The target was a BrnT family toxin from an unclassified member of the Deltaproteobacteria; toxins of this family are ribonucleases held in check by a partner antitoxin, BrnA. The sequence modelled may be only one domain of the protein.

Target sequence: MVQISKFRWIEFEWDEHNVTELQGHSVEPNEAEACFYNEHAVFRNKKKSGRKYQTYKLVGKTDSGKQLLLIFFVKEKTKARSSLGSVALIRVITGWEV

The binder was a nanobody, a single antibody domain that contacts its target mainly through three loops, CDR1 to CDR3. Residues are numbered sequentially along each chain.

Starting binder sequence: QVQLQESGGGLVQAGGSLRLSCAASGSTSGIDLTGWYRQAPGKQRELLASIDDEGRTEYADSVKDRFTISRDNAKNTVYLQINSLKPEDTAVYYCNSNVPESEDEYRVYWGQGTQVTVSS

A model of the two together, with the target as the first chain:
Amino acid sequence: MVQISKFRWIEFEWDEHNVTELQGHSVEPNEAEACFYNEHAVFRNKKKSGRKYQTYKLVGKTDSGKQLLLIFFVKEKTKARSSLGSVALIRVITGWEV
Amino acid sequence: QVQLQESGGGLVQAGGSLRLSCAASGSTSGIDLTGWYRQAPGKQRELLASIDDEGRTEYADSVKDRFTISRDNAKNTVYLQINSLKPEDTAVYYCNSNVPESEDEYRVYWGQGTQVTVSS
């Protein structure tokens, strides 16, 4: 089971590095976020990379209908004391229109 | 391929109740996390309630004392009981579901919606 499929609530980590990386592909952070809330598919990357976090591919659409491929990981599985359940912290690495 | 179909909407007087259904059909071994949303004209879609494959539920504060989400796994169907309806509950009600395709893949589907209209 892809771990993120079990979280109702997600949060995003944005800093200068991943914002600049996405903007280099003409993708804004809000466009990337929209893909997680619209119809989409998520694939676990099975390639052994030595990375600390498991990476995933998302294929989804922005609110304007642009289709993106995003590479991301779940940086921390912080347990939130929330009436709405657990929260996942997502770090988008890169992405582009497909 | 999976399709979600909402039903159970309609016209109801204030104070009334409706039971909405979200039925999954097509090639699936089951639905996982499922949510009910609504969208009024000119507004953003808002999450109302969710239920996971273990039956755990979550509710938006605005509806938690009036709405109840439940599931029937044998029918691949999730229900939303909506009680004590108010005119401000008028909206198109949508469901979405996470559907596992394999150990390494899932997809998120949306239904087409069912209209709920509450008259005073």

Every structure and every verdict on binding below was computed from predicted complexes; nothing was measured.

In the starting model, CDR3 lay along the target strand that runs from H40 to R44. Binder D104, Y106 and V108 formed backbone pairs with target R44, V42 and H40. The side chain of D104 also formed salt bridges with target R44 and K46, E105 rested on F43, and Y106 covered V2, I4, S5 and V42. Elsewhere, binder L33 and S50 met target R8, framework L47 met W9, and the E58 side chain hydrogen-bonded to the backbone of L84 and G85.

Each mutant below was built on the working design, meaning the best-ranked sequence so far, and compared with it.

Mutant 1: R56S + N98T + E105M

R56, in CDR2, had no steady target contact. In CDR3, the N98 side chain hydrogen-bonded to the backbone of target S5, and E105 lay against target F43. Together the edits were expected to help, and all three entered the working design. The backbone of S56 now hydrogen-bonded to target R8, T98 touched S5, and M105 kept the contact with F43. A nonpolar methionine probably suits that aromatic ring better than a charged glutamate, though the edits were not separated.

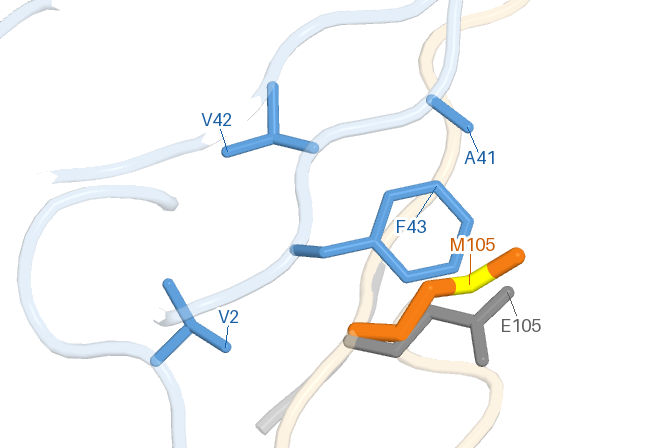
Close-up of E105M, with the old side chain in gray, the new one in orange, and target residues V2, A41, V42 and F43 in blue. Dashes in these pictures mark polar contacts in a single prediction; the text counts only contacts that most of the models share.

Mutant 2: P100Y

P100, in CDR3, made no steady contact with the target. Replacing it with tyrosine sent computed binding sharply down, and the working design was kept. The model gave no trustworthy placement for the mutant, so there were no new contacts to read and the cause stays open.

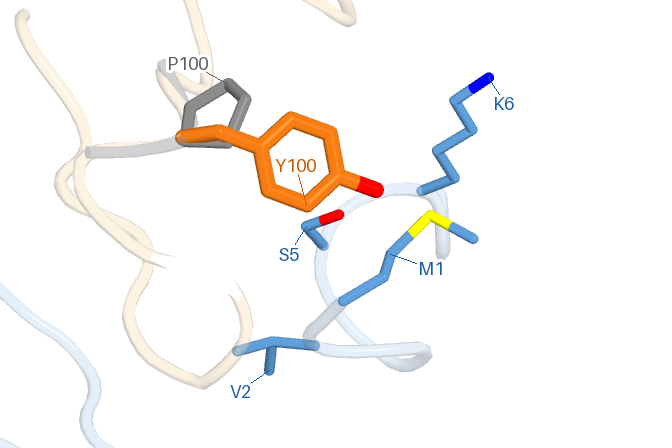
Close-up of P100Y, with the mutant laid onto the earlier design's pose near target residues M1, V2, S5 and K6.

Mutant 3: Y106M

Y106, in the middle of CDR3, covered target V2, I4, S5 and V42 and paired with V42 through its backbone. The methionine mutant ranked worse and was set aside. M106 kept the backbone pair and the contacts with V2, I4 and V42 but lost S5. Contacts from binder D32 and D53 to target K6, and from T98 to S5, also disappeared. A likely reason is that methionine lacks tyrosine's broad ring and polar hydroxyl.

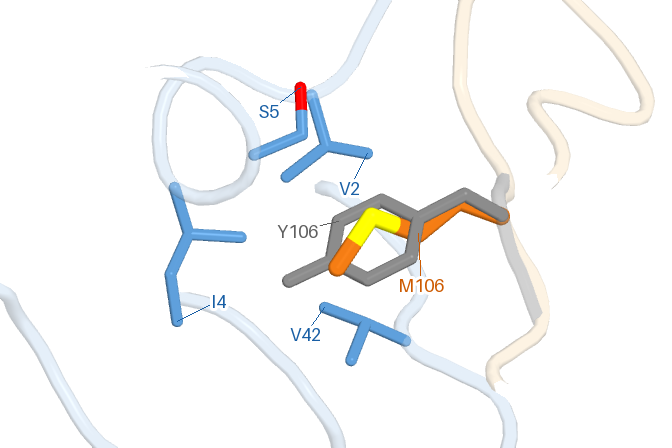
Close-up of Y106M beside target residues V2, I4, S5 and V42.

Mutant 4: S50Q + D52N + Y106N

In CDR2, S50 hydrogen-bonded to target R8 and D52 formed a salt bridge with the same arginine; Y106 held its place over V2, I4, S5 and V42. This combination was predicted to be strongly harmful, and the working design did not change. No reliable pose emerged. The lost negative charge opposite R8 may have contributed, but the three edits cannot be told apart.

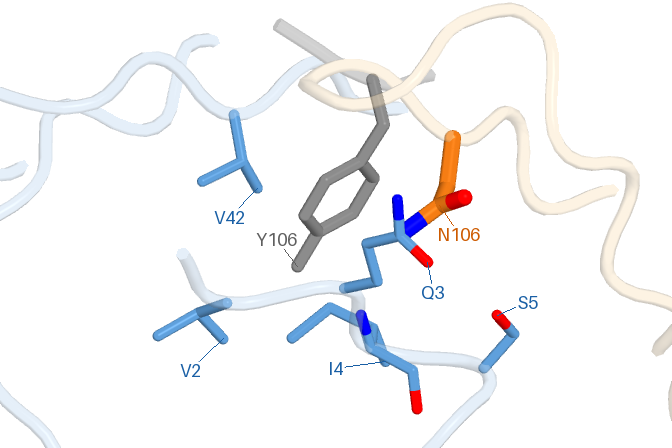
Close-up of Y106N beside target residues V2, Q3, I4, S5 and V42.

Mutant 5: E58D

E58, in CDR2, touched target R8 and hydrogen-bonded to W9. Shortening it to aspartate was predicted to be harmless: the mutant ranked about level with the working design, which stayed in place. D58 kept both interactions and also reached L84, while binder R45 lost its bond to the backbone of Y37 and A60 lost W9. Aspartate carries the same charge as glutamate, which may be why little changed.

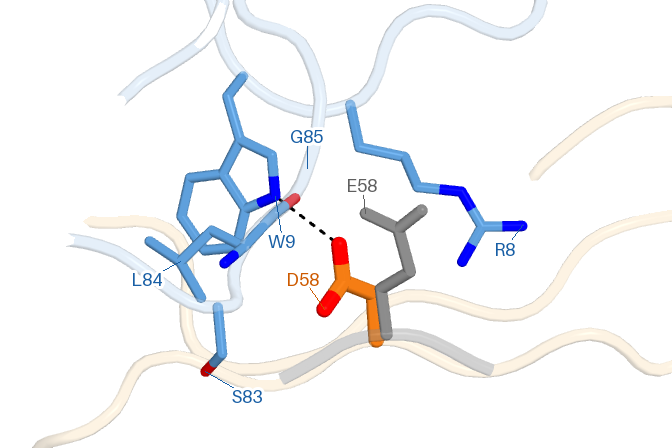
Close-up of E58D beside target residues R8, W9, S83, L84 and G85.

Mutant 6: S56G + Y106D + R107F

The backbone of S56 hydrogen-bonded to target R8, Y106 covered V2, I4, S5 and V42, and R107 rested on A41. In silico, this mutant underperformed the working design by a wide margin and was dropped. The model could not settle on a placement. A charged aspartate is probably a poor match for the largely nonpolar patch under position 106, although the other edits may share the blame.

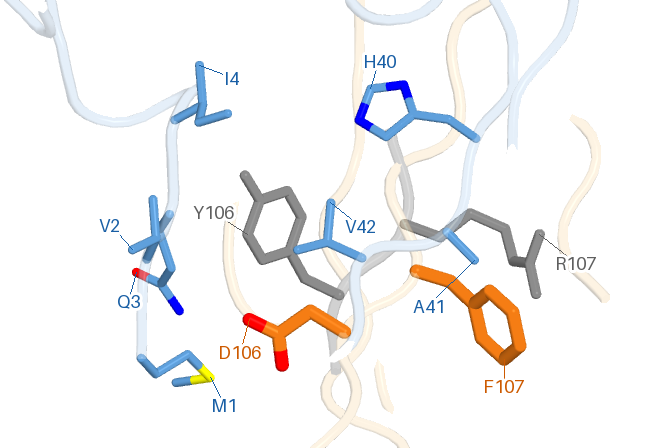
Close-up of Y106D and R107F beside target residues M1, V2, Q3, I4, H40, A41 and V42.

Mutant 7: D104W + M105L + V108Y

D104 paired with target R44 through its backbone and formed a salt bridge with it through its side chain. M105 sat on F43, and V108 both paired with H40 and packed against it. The mutant was expected to hurt binding badly, so the working design carried on unaltered. Its modelled pose was not dependable. Tryptophan has no charge to offer R44, which is a plausible but unisolated reason.

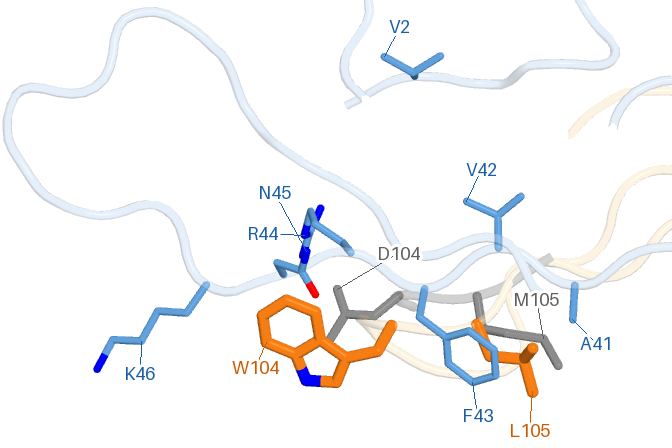
Close-up of D104W and M105L beside target residues V2, A41, V42, F43, R44, N45 and K46.

Mutant 8: D104N + V108M + Y109F

The same two CDR3 positions, D104 against target R44 and V108 against H40, were edited along with Y109, which rested on E39. Computed binding went far down, and none of the edits was kept. Again the complex had no believable arrangement. Asparagine is close to aspartate in size but neutral, so the missing charge opposite R44 may matter; the companion edits leave that unproven.

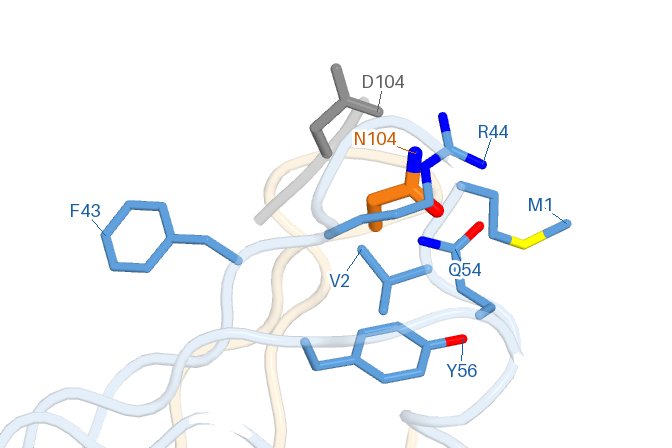
Close-up of D104N, with the mutant laid onto the earlier design's pose near target residues M1, V2, F43, R44, Q54 and Y56.

Mutant 9: S56G + Y106L + Y109Q

S56 offered its backbone to target R8, Y106 covered V2, I4, S5 and V42, and Y109 lay on E39. The mutant ranked far worse, leaving the working design intact. With no firm pose, there were no contacts to compare. Leucine is nonpolar but has neither the ring nor the hydroxyl of tyrosine, a possible part of the loss.

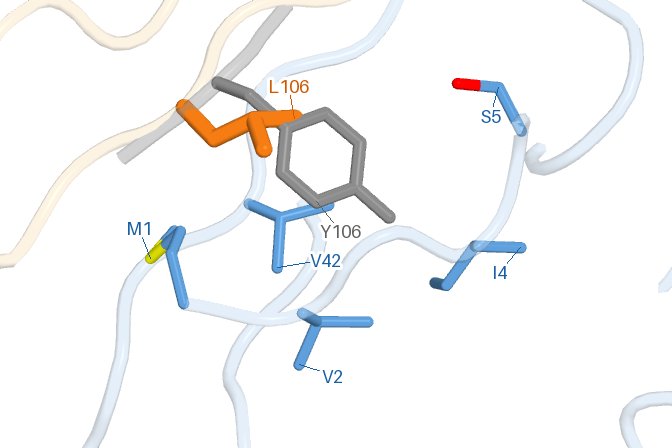
Close-up of Y106L beside target residues M1, V2, I4, S5 and V42.

Mutant 10: D53S

D53, in CDR2, formed a salt bridge with target K6. Changing it to serine was predicted to be helpful, and S53 joined the working design. The new residue had no steady contact of its own. Binder D32 also let go of K6 and T98 of S5, while the side chain of framework W110 gained a hydrogen bond to the backbone of F36. The contacts do not readily explain a gain that came with a lost salt bridge.

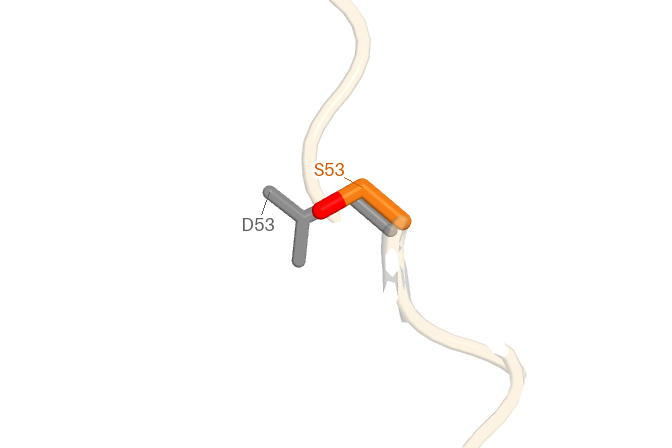
Close-up of D53S, with the old binder laid onto the new pose and no target residue close enough to be drawn.

Mutant 11: D32E + P100Y + R107I

D32, in CDR1, and P100 had no steady target contact at this point, while R107 packed on A41. Together these edits outperformed the working design in silico, and all three were carried forward. Y100 now packed on target Q3 and hydrogen-bonded to it, E32 remained without a steady contact, and I107 only grazed H40 and A41. The polar match between Y100 and Q3 may have helped. P100Y alone had fared far worse in an earlier background, however, so its value seems to depend on its surroundings.

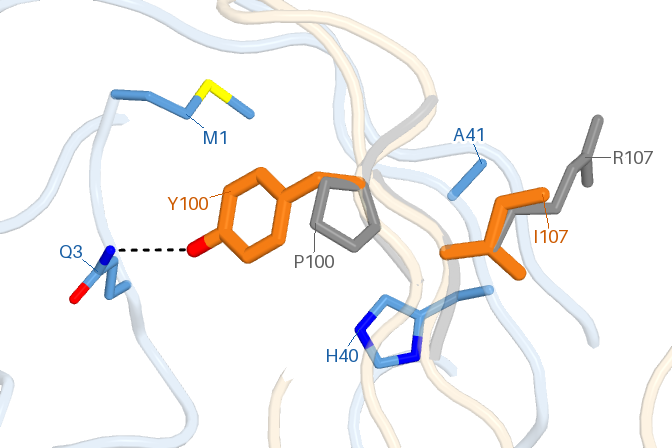
Close-up of R107I and P100Y beside target residues M1, Q3, H40 and A41.

Mutant 12: Y100H + D104E + I107F

Y100 was bonded to target Q3, D104 held R44 by backbone and salt bridge, and I107 lay lightly against H40 and A41. The mutant was predicted to be markedly harmful, and the working design stood. The binder shifted on the target. H100 moved to M1, V2 and S5, E104 kept both the backbone pair and the salt bridge with R44, and F107 packed on A41. Binder Y37 lost its bond to the backbone of S5, and Q44 lost W9. With so much retained, the contacts do not account for the size of the drop.

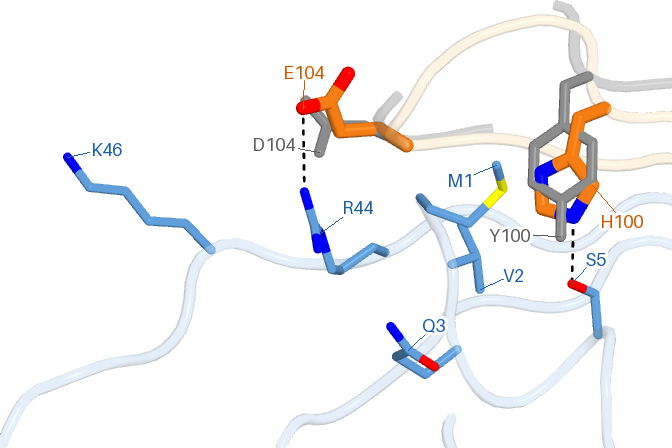
Close-up of D104E and Y100H beside target residues M1, V2, Q3, S5, R44 and K46.

Mutant 13: L33F + Y106F + I107R

L33, in CDR1, packed on target S5 and K6. Y106 now touched M1 and V42, and its side chain hydrogen-bonded to the backbone of V2; I107 grazed H40 and A41. This mutant ranked worse, and its edits were not adopted. F33 kept its neighbours, R107 packed on A41, and F106 kept M1 and V42 but lost the bond to V2. Phenylalanine lacks tyrosine's hydroxyl, the likeliest cause, though not an isolated one.

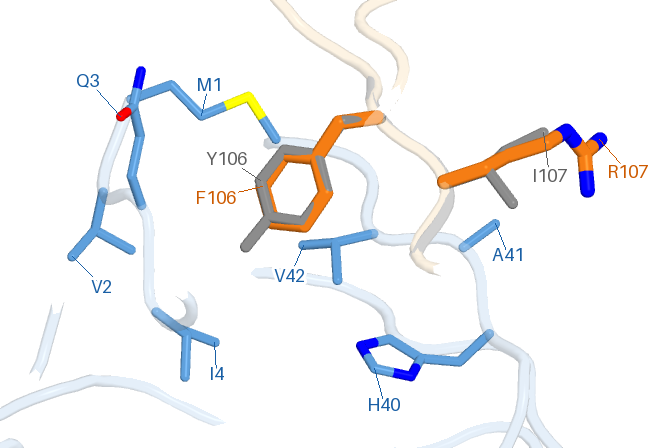
Close-up of Y106F and I107R beside target residues M1, V2, Q3, I4, H40, A41 and V42.

Mutant 14: Y59P + V108Y + Y109A

Y59, in CDR2, made slight contact with target L84; V108 paired with H40 and packed on it, and Y109 covered E39. Computed binding fell steeply, and the working design was retained. The model found no convincing pose. Bulky tyrosine in place of compact valine may fit poorly at 108, but any of the edits could be responsible.

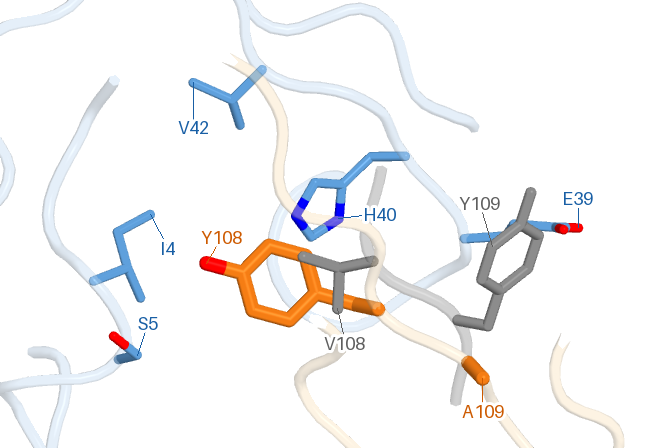
Close-up of V108Y and Y109A beside target residues I4, S5, E39, H40 and V42.

Mutant 15: E58D + Y59R + D104Y

E58 now packed on target L84, with Y59 just reaching the same residue, and D104 held R44. The mutant was expected to hurt binding severely, and nothing was carried over. The pose shifted: D58 and R59 had no steady contacts, and Y104 packed on K75 instead of holding R44. Tyrosine cannot replace aspartate's charge in that salt bridge, which probably contributed.

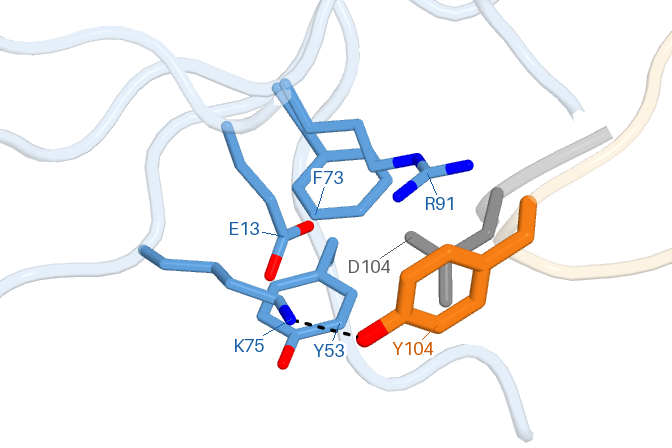
Close-up of D104Y, with the old binder laid onto the new pose near target residues E13, Y53, F73, K75 and R91.

Mutant 16: D104E + Y106W + Y109R

D104 held target R44, Y106 touched M1 and V42 and bonded to the backbone of V2, and Y109 lay on E39. In silico the mutant fell far behind the working design, which remained the reference. No stable placement was predicted. Tryptophan is larger than tyrosine and may not fit the same space, but the edits were tested only together.

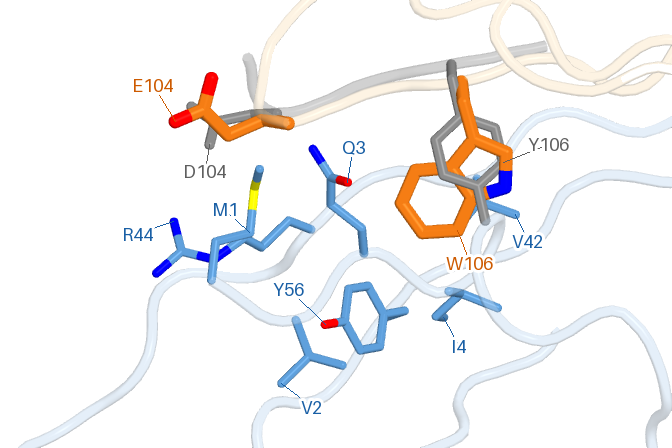
Close-up of Y106W and D104E beside target residues M1, V2, Q3, I4, V42, R44 and Y56.

Mutant 17: E58Q

E58 packed on target L84. Exchanging it for glutamine left computed binding about the same, and the working design kept its glutamate. Q58 still packed on L84, and binder I107 settled more firmly on A41. Glutamine is similar in size but uncharged, so a charge here seems unnecessary.

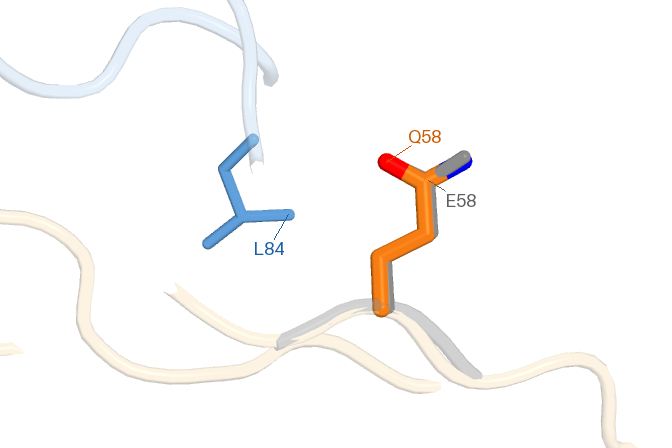
Close-up of E58Q beside target residue L84.

Mutant 18: M105V + I107H + V108S

M105 packed on target F43, I107 brushed H40 and A41, and V108 paired with H40 and packed on it. The mutant ranked far worse and was rejected. The binder landed elsewhere on the target: V105 met H17, H107 bonded to E21, and S108 reached E21, H25, T94 and W96. Smaller or more polar side chains may have weakened the hold on the original strand.

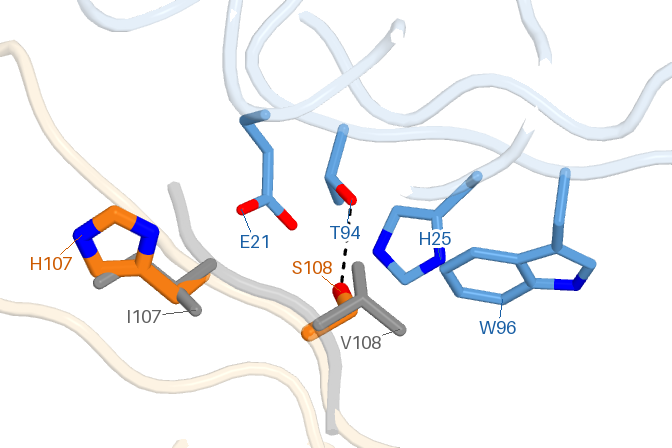
Close-up of V108S and I107H, with the old binder laid onto the new pose near target residues E21, H25, T94 and W96.

The final design

The best design overall was the one reached with mutant 11, carrying D32E, D53S, R56S, N98T, P100Y, E105M and R107I. It ranked far better than the starting binder, and its modelled interface was confident.

Final binder sequence: QVQLQESGGGLVQAGGSLRLSCAASGSTSGIELTGWYRQAPGKQRELLASIDSEGSTEYADSVKDRFTISRDNAKNTVYLQINSLKPEDTAVYYCNSTVYESEDMYIVYWGQGTQVTVSS

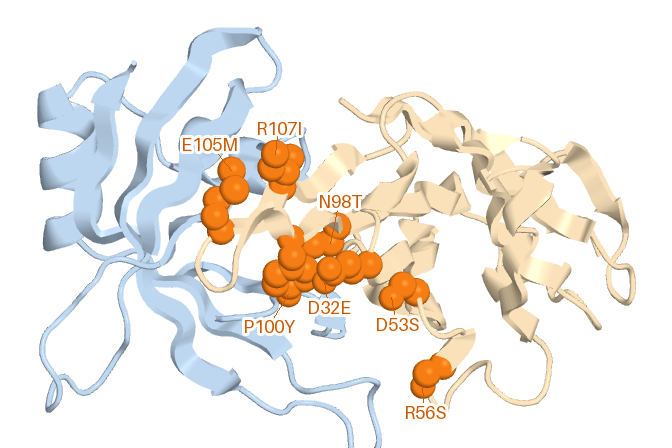
The whole final complex, with the target in pale blue, the binder in pale orange, and the side chains that differ from the start shown as orange spheres.

What this target wants from a binder

The predictions favored a CDR3 that pairs with the target strand from H40 to R44 while its side chains reach the chain's first residues. Position 104 favored aspartate, facing the positive charge of target R44. Tryptophan, asparagine, tyrosine and even glutamate all appeared in mutants that ranked far worse, though always with other edits.

Position 106 favored tyrosine, which offers both a ring and a hydroxyl near target M1, V2 and V42. Methionine alone ranked worse, and every combination that replaced this tyrosine also lost ground. Valine at 108, against H40, was never improved upon, and neither was tyrosine at 109, against E39; both were tested only in combinations. At 105, a nonpolar methionine over F43 came in with a favorable set.

Other positions were more forgiving or less clear. Position 58 accepted glutamate, aspartate or glutamine with little predicted change. Serine was preferred to aspartate at 53, despite the lost salt bridge with target K6. Tyrosine at 100 could bond to Q3, but its effect depended on the background.

The predictions therefore advise against removing the negative charge at 104, placing small polar or charged groups at 106, or changing several central CDR3 residues at once. They also caution against judging an edit by its contacts alone: D53S lost a salt bridge and ranked better, while the mutant containing D104E kept one and ranked far worse.